# Reading an Antibody Interface Residue by Residue: Mutations Against a Sigma Factor Domain

## The target and the starting design

The target was the RNA polymerase sigma factor 70 region 4 type 2 domain-containing protein from Lysobacter. Proteins of this family help bacterial RNA polymerase recognize promoters. Every structure and every outcome below is a model's computed view of the interface, not a laboratory measurement.

Target sequence: MDKERIWSEFVAALDSLPPTTRAVFLLHRLFDANFEDIERTTGVRMEACSRHLDVARRAMFDAAQRQSRASQDDSPQDPMR

The binder was an antibody variable fragment, with a heavy chain (HC) and a light chain (LC). Residues are numbered sequentially along each chain, not by an antibody scheme.

Starting design: VH: QVQLKQSDAELVKPGASVKISCKASGYDFTFGNMHWVKQKPEQGLDWIGYINPNSGGAKYNEKFKDKVTLTADKSSSTASMHLNSLTSEDSAVYFCKRTHGMTVYWGQGTTLTVSS VL: DILMTQSHKFMSTSVGDRVSITCKASQDVLFLVAWYQQKPGRSPKVLIYSAFIRQTGVPDRFTGSGSGTDFTLTISNVQSEDLTDYFCQQYDDPPQTFGVGTKLELK

In the starting model, HC covered the target's loop at Asp32 to Asn34 and the helix that follows. HC Phe31 lay against the target's Leu27, Phe31, Ala33, Asp37 and Thr41, while HC Asn33 and HC His35 hydrogen-bonded to the target's Asp32. LC covered a greasier surface edged with positive charge. LC Leu30 and LC Phe31 rested near the target's Met60, LC Phe52 and LC Ile53 met its Ile6 and Trp7, and LC Asp92 formed salt bridges with its Arg29 and Arg57.

Each trial below was compared with the parent sequence, meaning the best design up to that point.

## 1. Trial 1: HC N52T with LC D28F

Following N52T in CDR-H2 and D28F in CDR-L1, the complex with the target was predicted to be about as stable as before, so the parent sequence stayed as it was. HC Asn52 had hydrogen-bonded to the target's Asn34 and Asp37; Thr52 only made contact with Asn34. LC Asp28 had offered a backbone hydrogen bond to the target's Arg57 and touched Phe61. Phe28 gave up that bond, kept Phe61 and added Gln65, while LC Leu30 gained contact with the target's Phe25. Lost polar contacts and gained nonpolar ones may have balanced, though the pair cannot be separated.

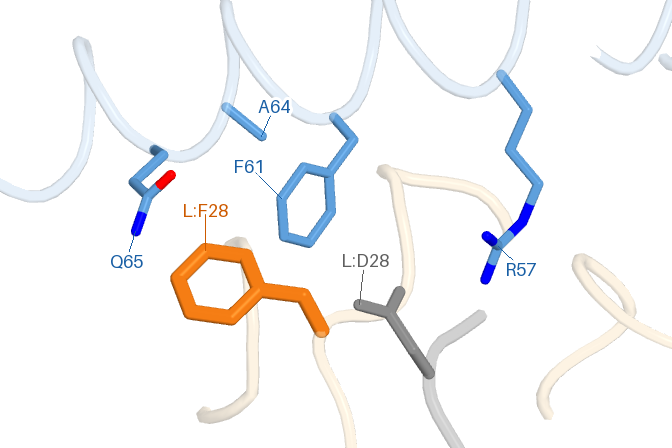
Close-up of LC D28F, with the old side chain in gray, the new one in orange and the target's Arg57, Phe61, Ala64 and Gln65 in blue. These views use one predicted model apiece and draw its polar contacts as dashes; the text counts only contacts that most of the models share.

## 2. Trial 2: HC N54D

For N54D in CDR-H2, predicted binding persisted essentially unchanged relative to the parent sequence, which was retained. HC Asn54 had rested against the target's Arg40, and Asp54 formed a salt bridge with the same residue. Opposite charges attract, but a charged side chain must also give up water to pair, which may be why the new bridge brought no predicted gain.

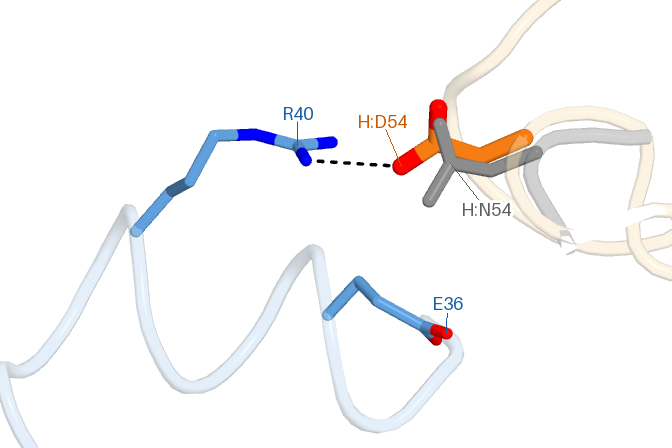
Close-up of HC N54D, with the old binder laid onto the new pose and the target's Glu36 and Arg40 drawn.

## 3. Trial 3: HC G101Q with LC S50A

The combination of G101Q in CDR-H3 and S50A in CDR-L2 was, by prediction, an upgrade to binding, and it became the new parent sequence. The direct contacts were modest. HC Gly101 had grazed the target's Leu30, and Gln101 grazed its Phe31 instead. LC Ser50 had lightly met the target's Phe10 and Leu30, whereas Ala50 held no steady contact. Elsewhere, HC Asn52 gained a hydrogen bond to the target's Glu36. These changes do not clearly explain the gain, and neither mutation can be credited alone.

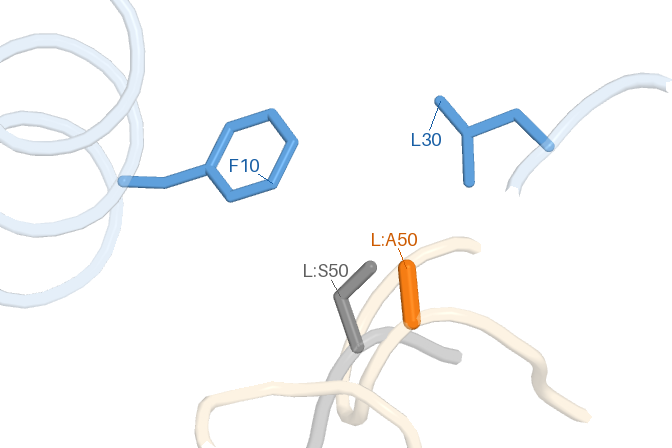
Close-up of LC S50A, with the target's Phe10 and Leu30 drawn.

## 4. Trial 4: HC P53Y

Once P53Y was made in CDR-H2, the predicted interaction with the target was preserved much as in the parent sequence, which was carried forward unaltered. HC Pro53 had only brushed the target's Asn34, and Tyr53 found no lasting partner. Nearby, the hydrogen bond from HC Asn52 moved from the target's Glu36 to its Asp37. A large aromatic ring offers little when it has no surface to cover, which fits the flat result.

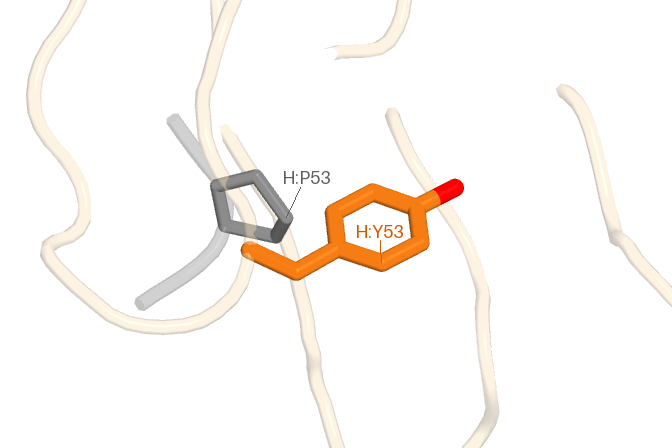
Close-up of HC P53Y, with the old binder laid onto the new pose and no target residue close enough to be drawn.

## 5. Trial 5: HC N33D

Following N33D in CDR-H1, the complex was predicted to be far less stable, and the parent sequence was kept. HC Asn33 had held the target's Asp32 in two ways, through a backbone-to-backbone hydrogen bond and through its side chain. With Asp33, the model could not place the residue reliably, so no replacement contacts can be described. The likely problem was charge: the mutation set a negative side chain beside the target's own negative Asp32, where a neutral amide had been.

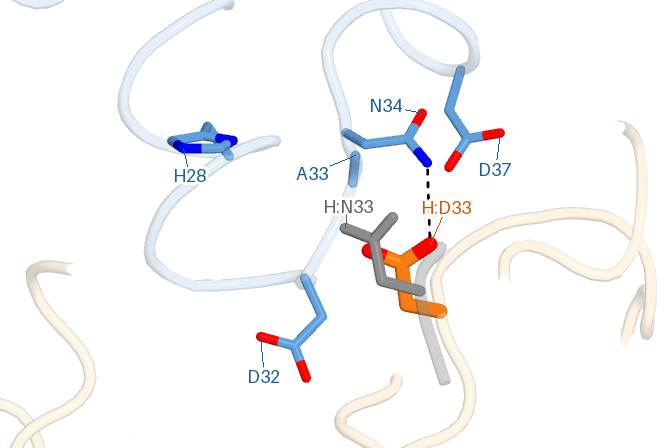
Close-up of HC N33D, with the target's His28, Asp32, Ala33, Asn34 and Asp37 drawn.

## 6. Trial 6: HC N33T with HC S55D

For N33T in CDR-H1 together with S55D in CDR-H2, predicted binding deteriorated sharply, and the parent sequence was not replaced. HC Asn33 had again supplied the paired hydrogen bonds to the target's Asp32, while HC Ser55 had lightly touched its Glu36. Neither new residue could be positioned with confidence. Threonine is neutral but lacks asparagine's amide, and Asp55 brought negative charge toward the negative Glu36. Either could have contributed, and this trial does not divide the blame.

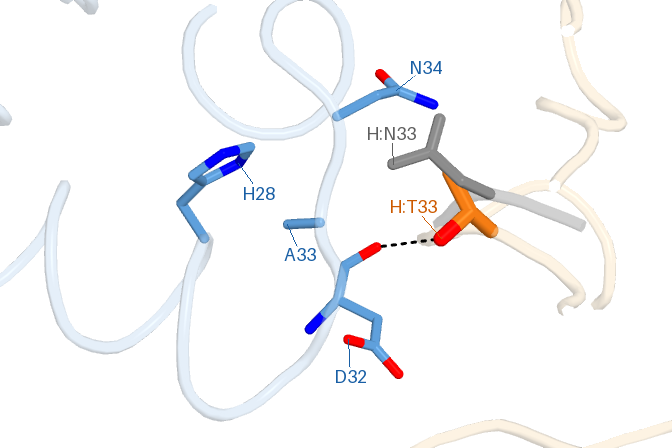
Close-up of HC N33T, with the target's His28, Asp32, Ala33 and Asn34 drawn.

## 7. Trial 7: LC V29E

The V29E mutation in CDR-L1 was a predicted downgrade to binding, and the parent sequence stood. LC Val29 had made only slight contact with the target's Arg57. On charge alone, glutamate might have been expected to suit an arginine, yet Glu29 had no dependable position in the model. The contacts therefore leave the loss unexplained. The trial shows that a nearby opposite charge does not guarantee a useful salt bridge.

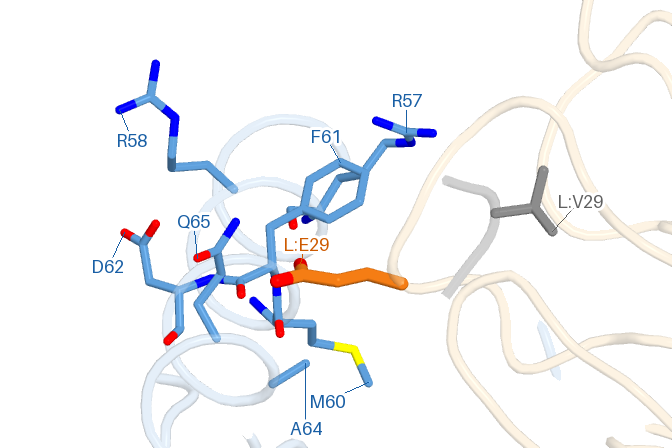
Close-up of LC V29E, with the variant laid onto the earlier design's pose and the target's Arg57, Arg58, Met60, Phe61, Asp62, Ala64 and Gln65 drawn.

## 8. Trial 8: LC Y91L

Once Y91L was made in CDR-L3, the predicted interaction with the target was greatly strengthened, and the variant became the new parent sequence. LC Tyr91 had lightly touched the target's Arg29 and Leu30; Leu91 kept only a light touch on Arg29. The larger changes lay around it. LC Leu30 now met the target's Phe25, and LC Tyr49 hydrogen-bonded to the backbone of its Leu30, although HC Asn52 lost its bond to Glu36. A smaller, nonaromatic side chain may have let these neighbors settle more closely.

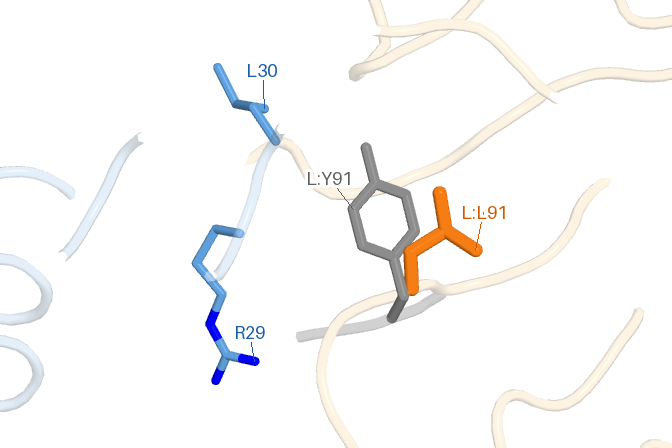
Close-up of LC Y91L, with the target's Arg29 and Leu30 drawn.

## 9. Trial 9: HC Q101E with LC L91Y

Following Q101E in CDR-H3 and L91Y in CDR-L3, the complex was predicted to be far less stable, leaving the parent sequence in place. HC Glu101 grazed the target's Phe31 just as Gln101 had. LC Tyr91 gained a backbone hydrogen bond to the target's Arg29, but other contacts vanished: HC Asn33's hydrogen bond to Asp32, HC Thr99's contact with Asp32, and LC Leu30's contact with Phe25. Trial 8 had already compared tyrosine with leucine at LC position 91, strongly favoring leucine, so restoring tyrosine probably accounts for much of the loss. The effect of Glu101 remains unknown.

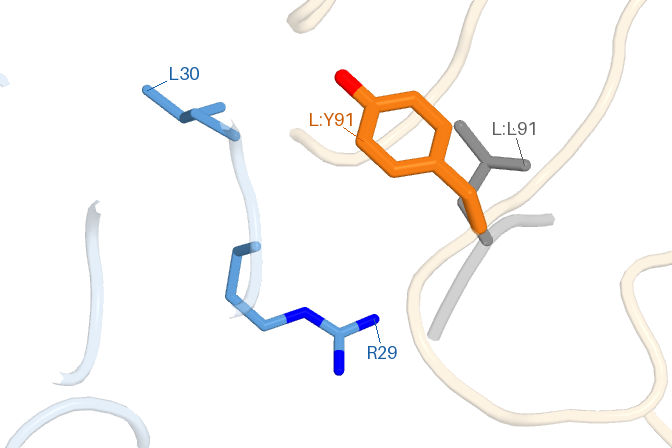
Close-up of LC L91Y, with the target's Arg29 and Leu30 drawn.

## 10. Trial 10: LC D92R

For D92R in CDR-L3, predicted binding deteriorated severely relative to the parent sequence, which was retained. LC Asp92 had formed salt bridges with the target's Arg29 and Arg57, plus a backbone hydrogen bond to Arg29. Arg92 could not be placed reliably. Charge offers a simple explanation: the mutation replaced attraction with repulsion by putting a third positive group near two arginines.

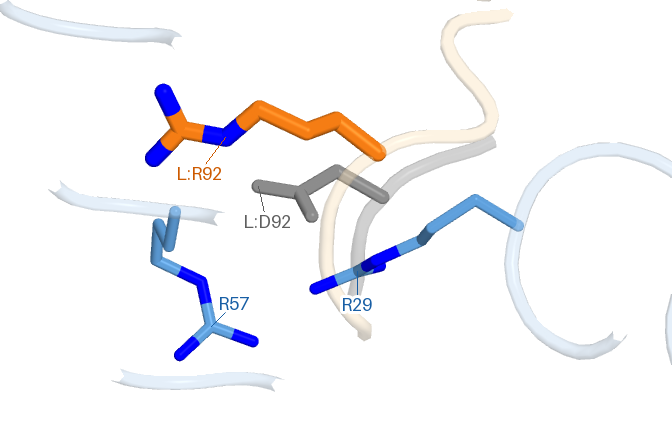
Close-up of LC D92R, with the target's Arg29 and Arg57 drawn.

## 11. Trial 11: HC F31L

The F31L mutation in CDR-H1 was a severe predicted downgrade to binding, so the parent sequence continued. HC Phe31 had lain against the target's Ala33, Asp37 and Thr41. Leu31 made only slight contact with Asp37 and Arg40. The damage spread: HC Asn33 lost its hydrogen bond to the target's Asp32, and HC Thr99 and HC Met102 both lost contact with its Phe31. Leucine is greasy too, but it is smaller and lacks the flat ring, so it probably covered this patch less well.

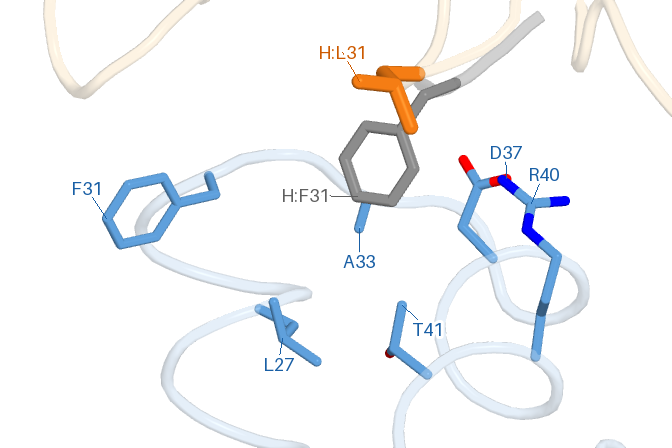
Close-up of HC F31L, with the target's Leu27, Phe31, Ala33, Asp37, Arg40 and Thr41 drawn.

## 12. Trial 12: HC N52G

Once N52G was made in CDR-H2, the predicted interaction with the target was strengthened, and this variant became the new parent sequence. HC Asn52 had hydrogen-bonded to the target's Asn34 and rested against it; Gly52 merely grazed it. In exchange, HC Asn54 reached the target's Glu36 and Arg40, and HC Asn33 regained its backbone-to-backbone hydrogen bond with Asp32. Removing the side chain may have given the loop room to settle, a benefit worth more than the contact it surrendered.

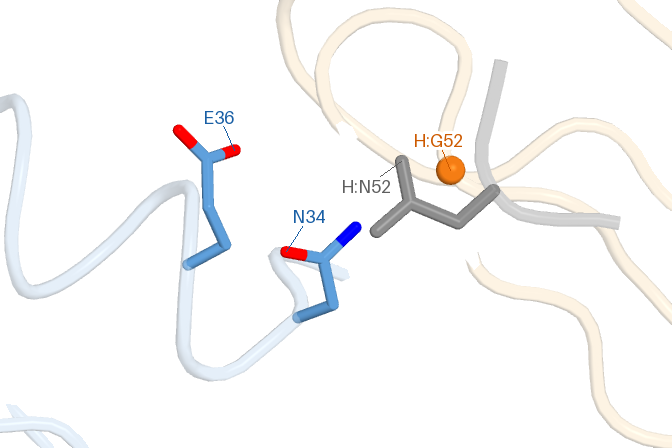
Close-up of HC N52G, with the target's Asn34 and Glu36 drawn.

## 13. Trial 13: HC T30D

Following T30D in CDR-H1, the complex was predicted to be less stable, and the parent sequence was unchanged. HC Thr30 had made a backbone hydrogen bond to the target's Arg40. Asp30 lost it, keeping only faint contact with Arg40 and Asp37. Repulsion from the negative Asp37 may have outweighed any attraction to Arg40.

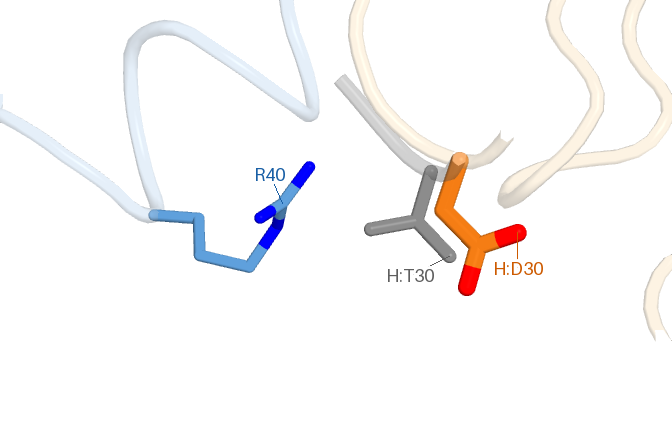
Close-up of HC T30D, with the target's Arg40 drawn.

## 14. Trial 14: HC G32A

For G32A in CDR-H1, predicted binding deteriorated greatly, and the parent sequence was kept. HC Gly32 had made a backbone hydrogen bond to the target's Asp37. Ala32 lost that bond and pressed against Asp32 instead. Three neighboring contacts also disappeared: HC Thr30's backbone bond to Arg40, HC Phe31's contact with Asp37, and HC Asn54's hydrogen bond to Glu36. Even one added methyl group was probably too bulky here.

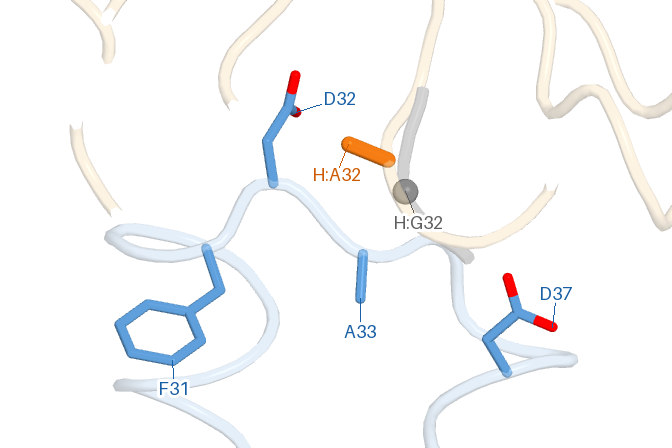
Close-up of HC G32A, with the target's Phe31, Asp32, Ala33 and Asp37 drawn.

## 15. Trial 15: HC H35V with LC F31Y

The pairing of H35V in CDR-H1 with F31Y in CDR-L1 was a large predicted downgrade to binding, and the parent sequence remained. HC His35 had hydrogen-bonded to the target's Asp32; Val35, whose side chain cannot hydrogen-bond, only grazed it. HC Asn33 lost its hydrogen bond to Asp32 as well. LC Phe31 had rested against the target's Phe10 and Phe25, while Tyr31 met Phe10 and Met60. The lost polar contacts offer a plausible reason, but the two mutations were not tested apart.

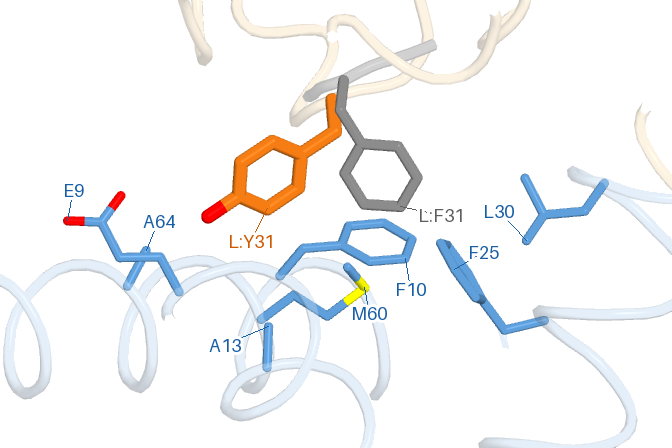
Close-up of LC F31Y, with the target's Glu9, Phe10, Ala13, Phe25, Leu30, Met60 and Ala64 drawn.

## The final design

The best design overall was the parent sequence established in trial 12. It carried HC N52G and G101Q with LC S50A and Y91L, and its predicted binding was far better than that of the starting design.

Final design: VH: QVQLKQSDAELVKPGASVKISCKASGYDFTFGNMHWVKQKPEQGLDWIGYIGPNSGGAKYNEKFKDKVTLTADKSSSTASMHLNSLTSEDSAVYFCKRTHQMTVYWGQGTTLTVSS VL: DILMTQSHKFMSTSVGDRVSITCKASQDVLFLVAWYQQKPGRSPKVLIYAAFIRQTGVPDRFTGSGSGTDFTLTISNVQSEDLTDYFCQQLDDPPQTFGVGTKLELK

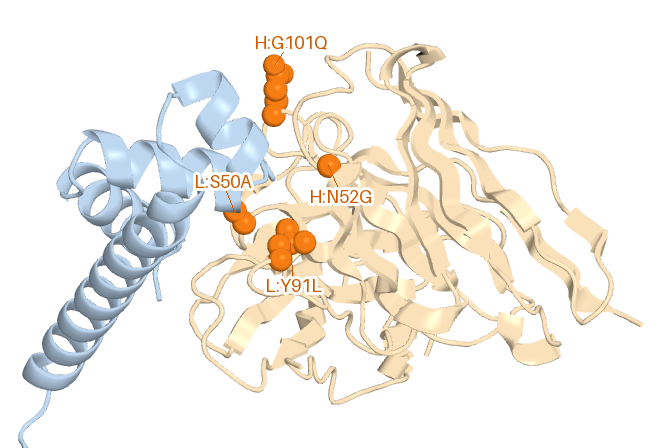
The whole final complex, with the target in pale blue, the binder in pale orange and the side chains that differ from the start shown as orange spheres.

## What this target wants from a binder

The predictions favored an HC that meets the target's Asp32 with neutral, hydrogen-bonding side chains. Asparagine at HC position 33 was the clearest case, since aspartate failed alone and threonine failed in a pair. Histidine at HC position 35 looked valuable too, though its only test was shared. Beside them, the predictions favored phenylalanine at HC position 31 for its broad aromatic face, and glycine at HC position 32, where there seemed to be no room for more. HC position 52 also favored glycine over asparagine, even at the cost of a hydrogen bond.

On LC, the predictions favored a negative side chain at position 92, between the target's Arg29 and Arg57, and leucine over tyrosine at position 91. Nonpolar residues at LC positions 30, 31, 52 and 53 suited the greasy surface formed by residues such as the target's Ile6, Trp7, Phe10 and Phe25, although only position 31 was varied, and never alone.

The predictions advised against positive charge near the target's arginines at LC position 92, and against new negative charge near its Asp32 and Asp37. They also cautioned against judging a mutation by its own contacts alone: an added salt bridge at HC position 54 changed little, while smaller side chains at LC position 91 and HC position 52 improved the predicted fit of their neighbors.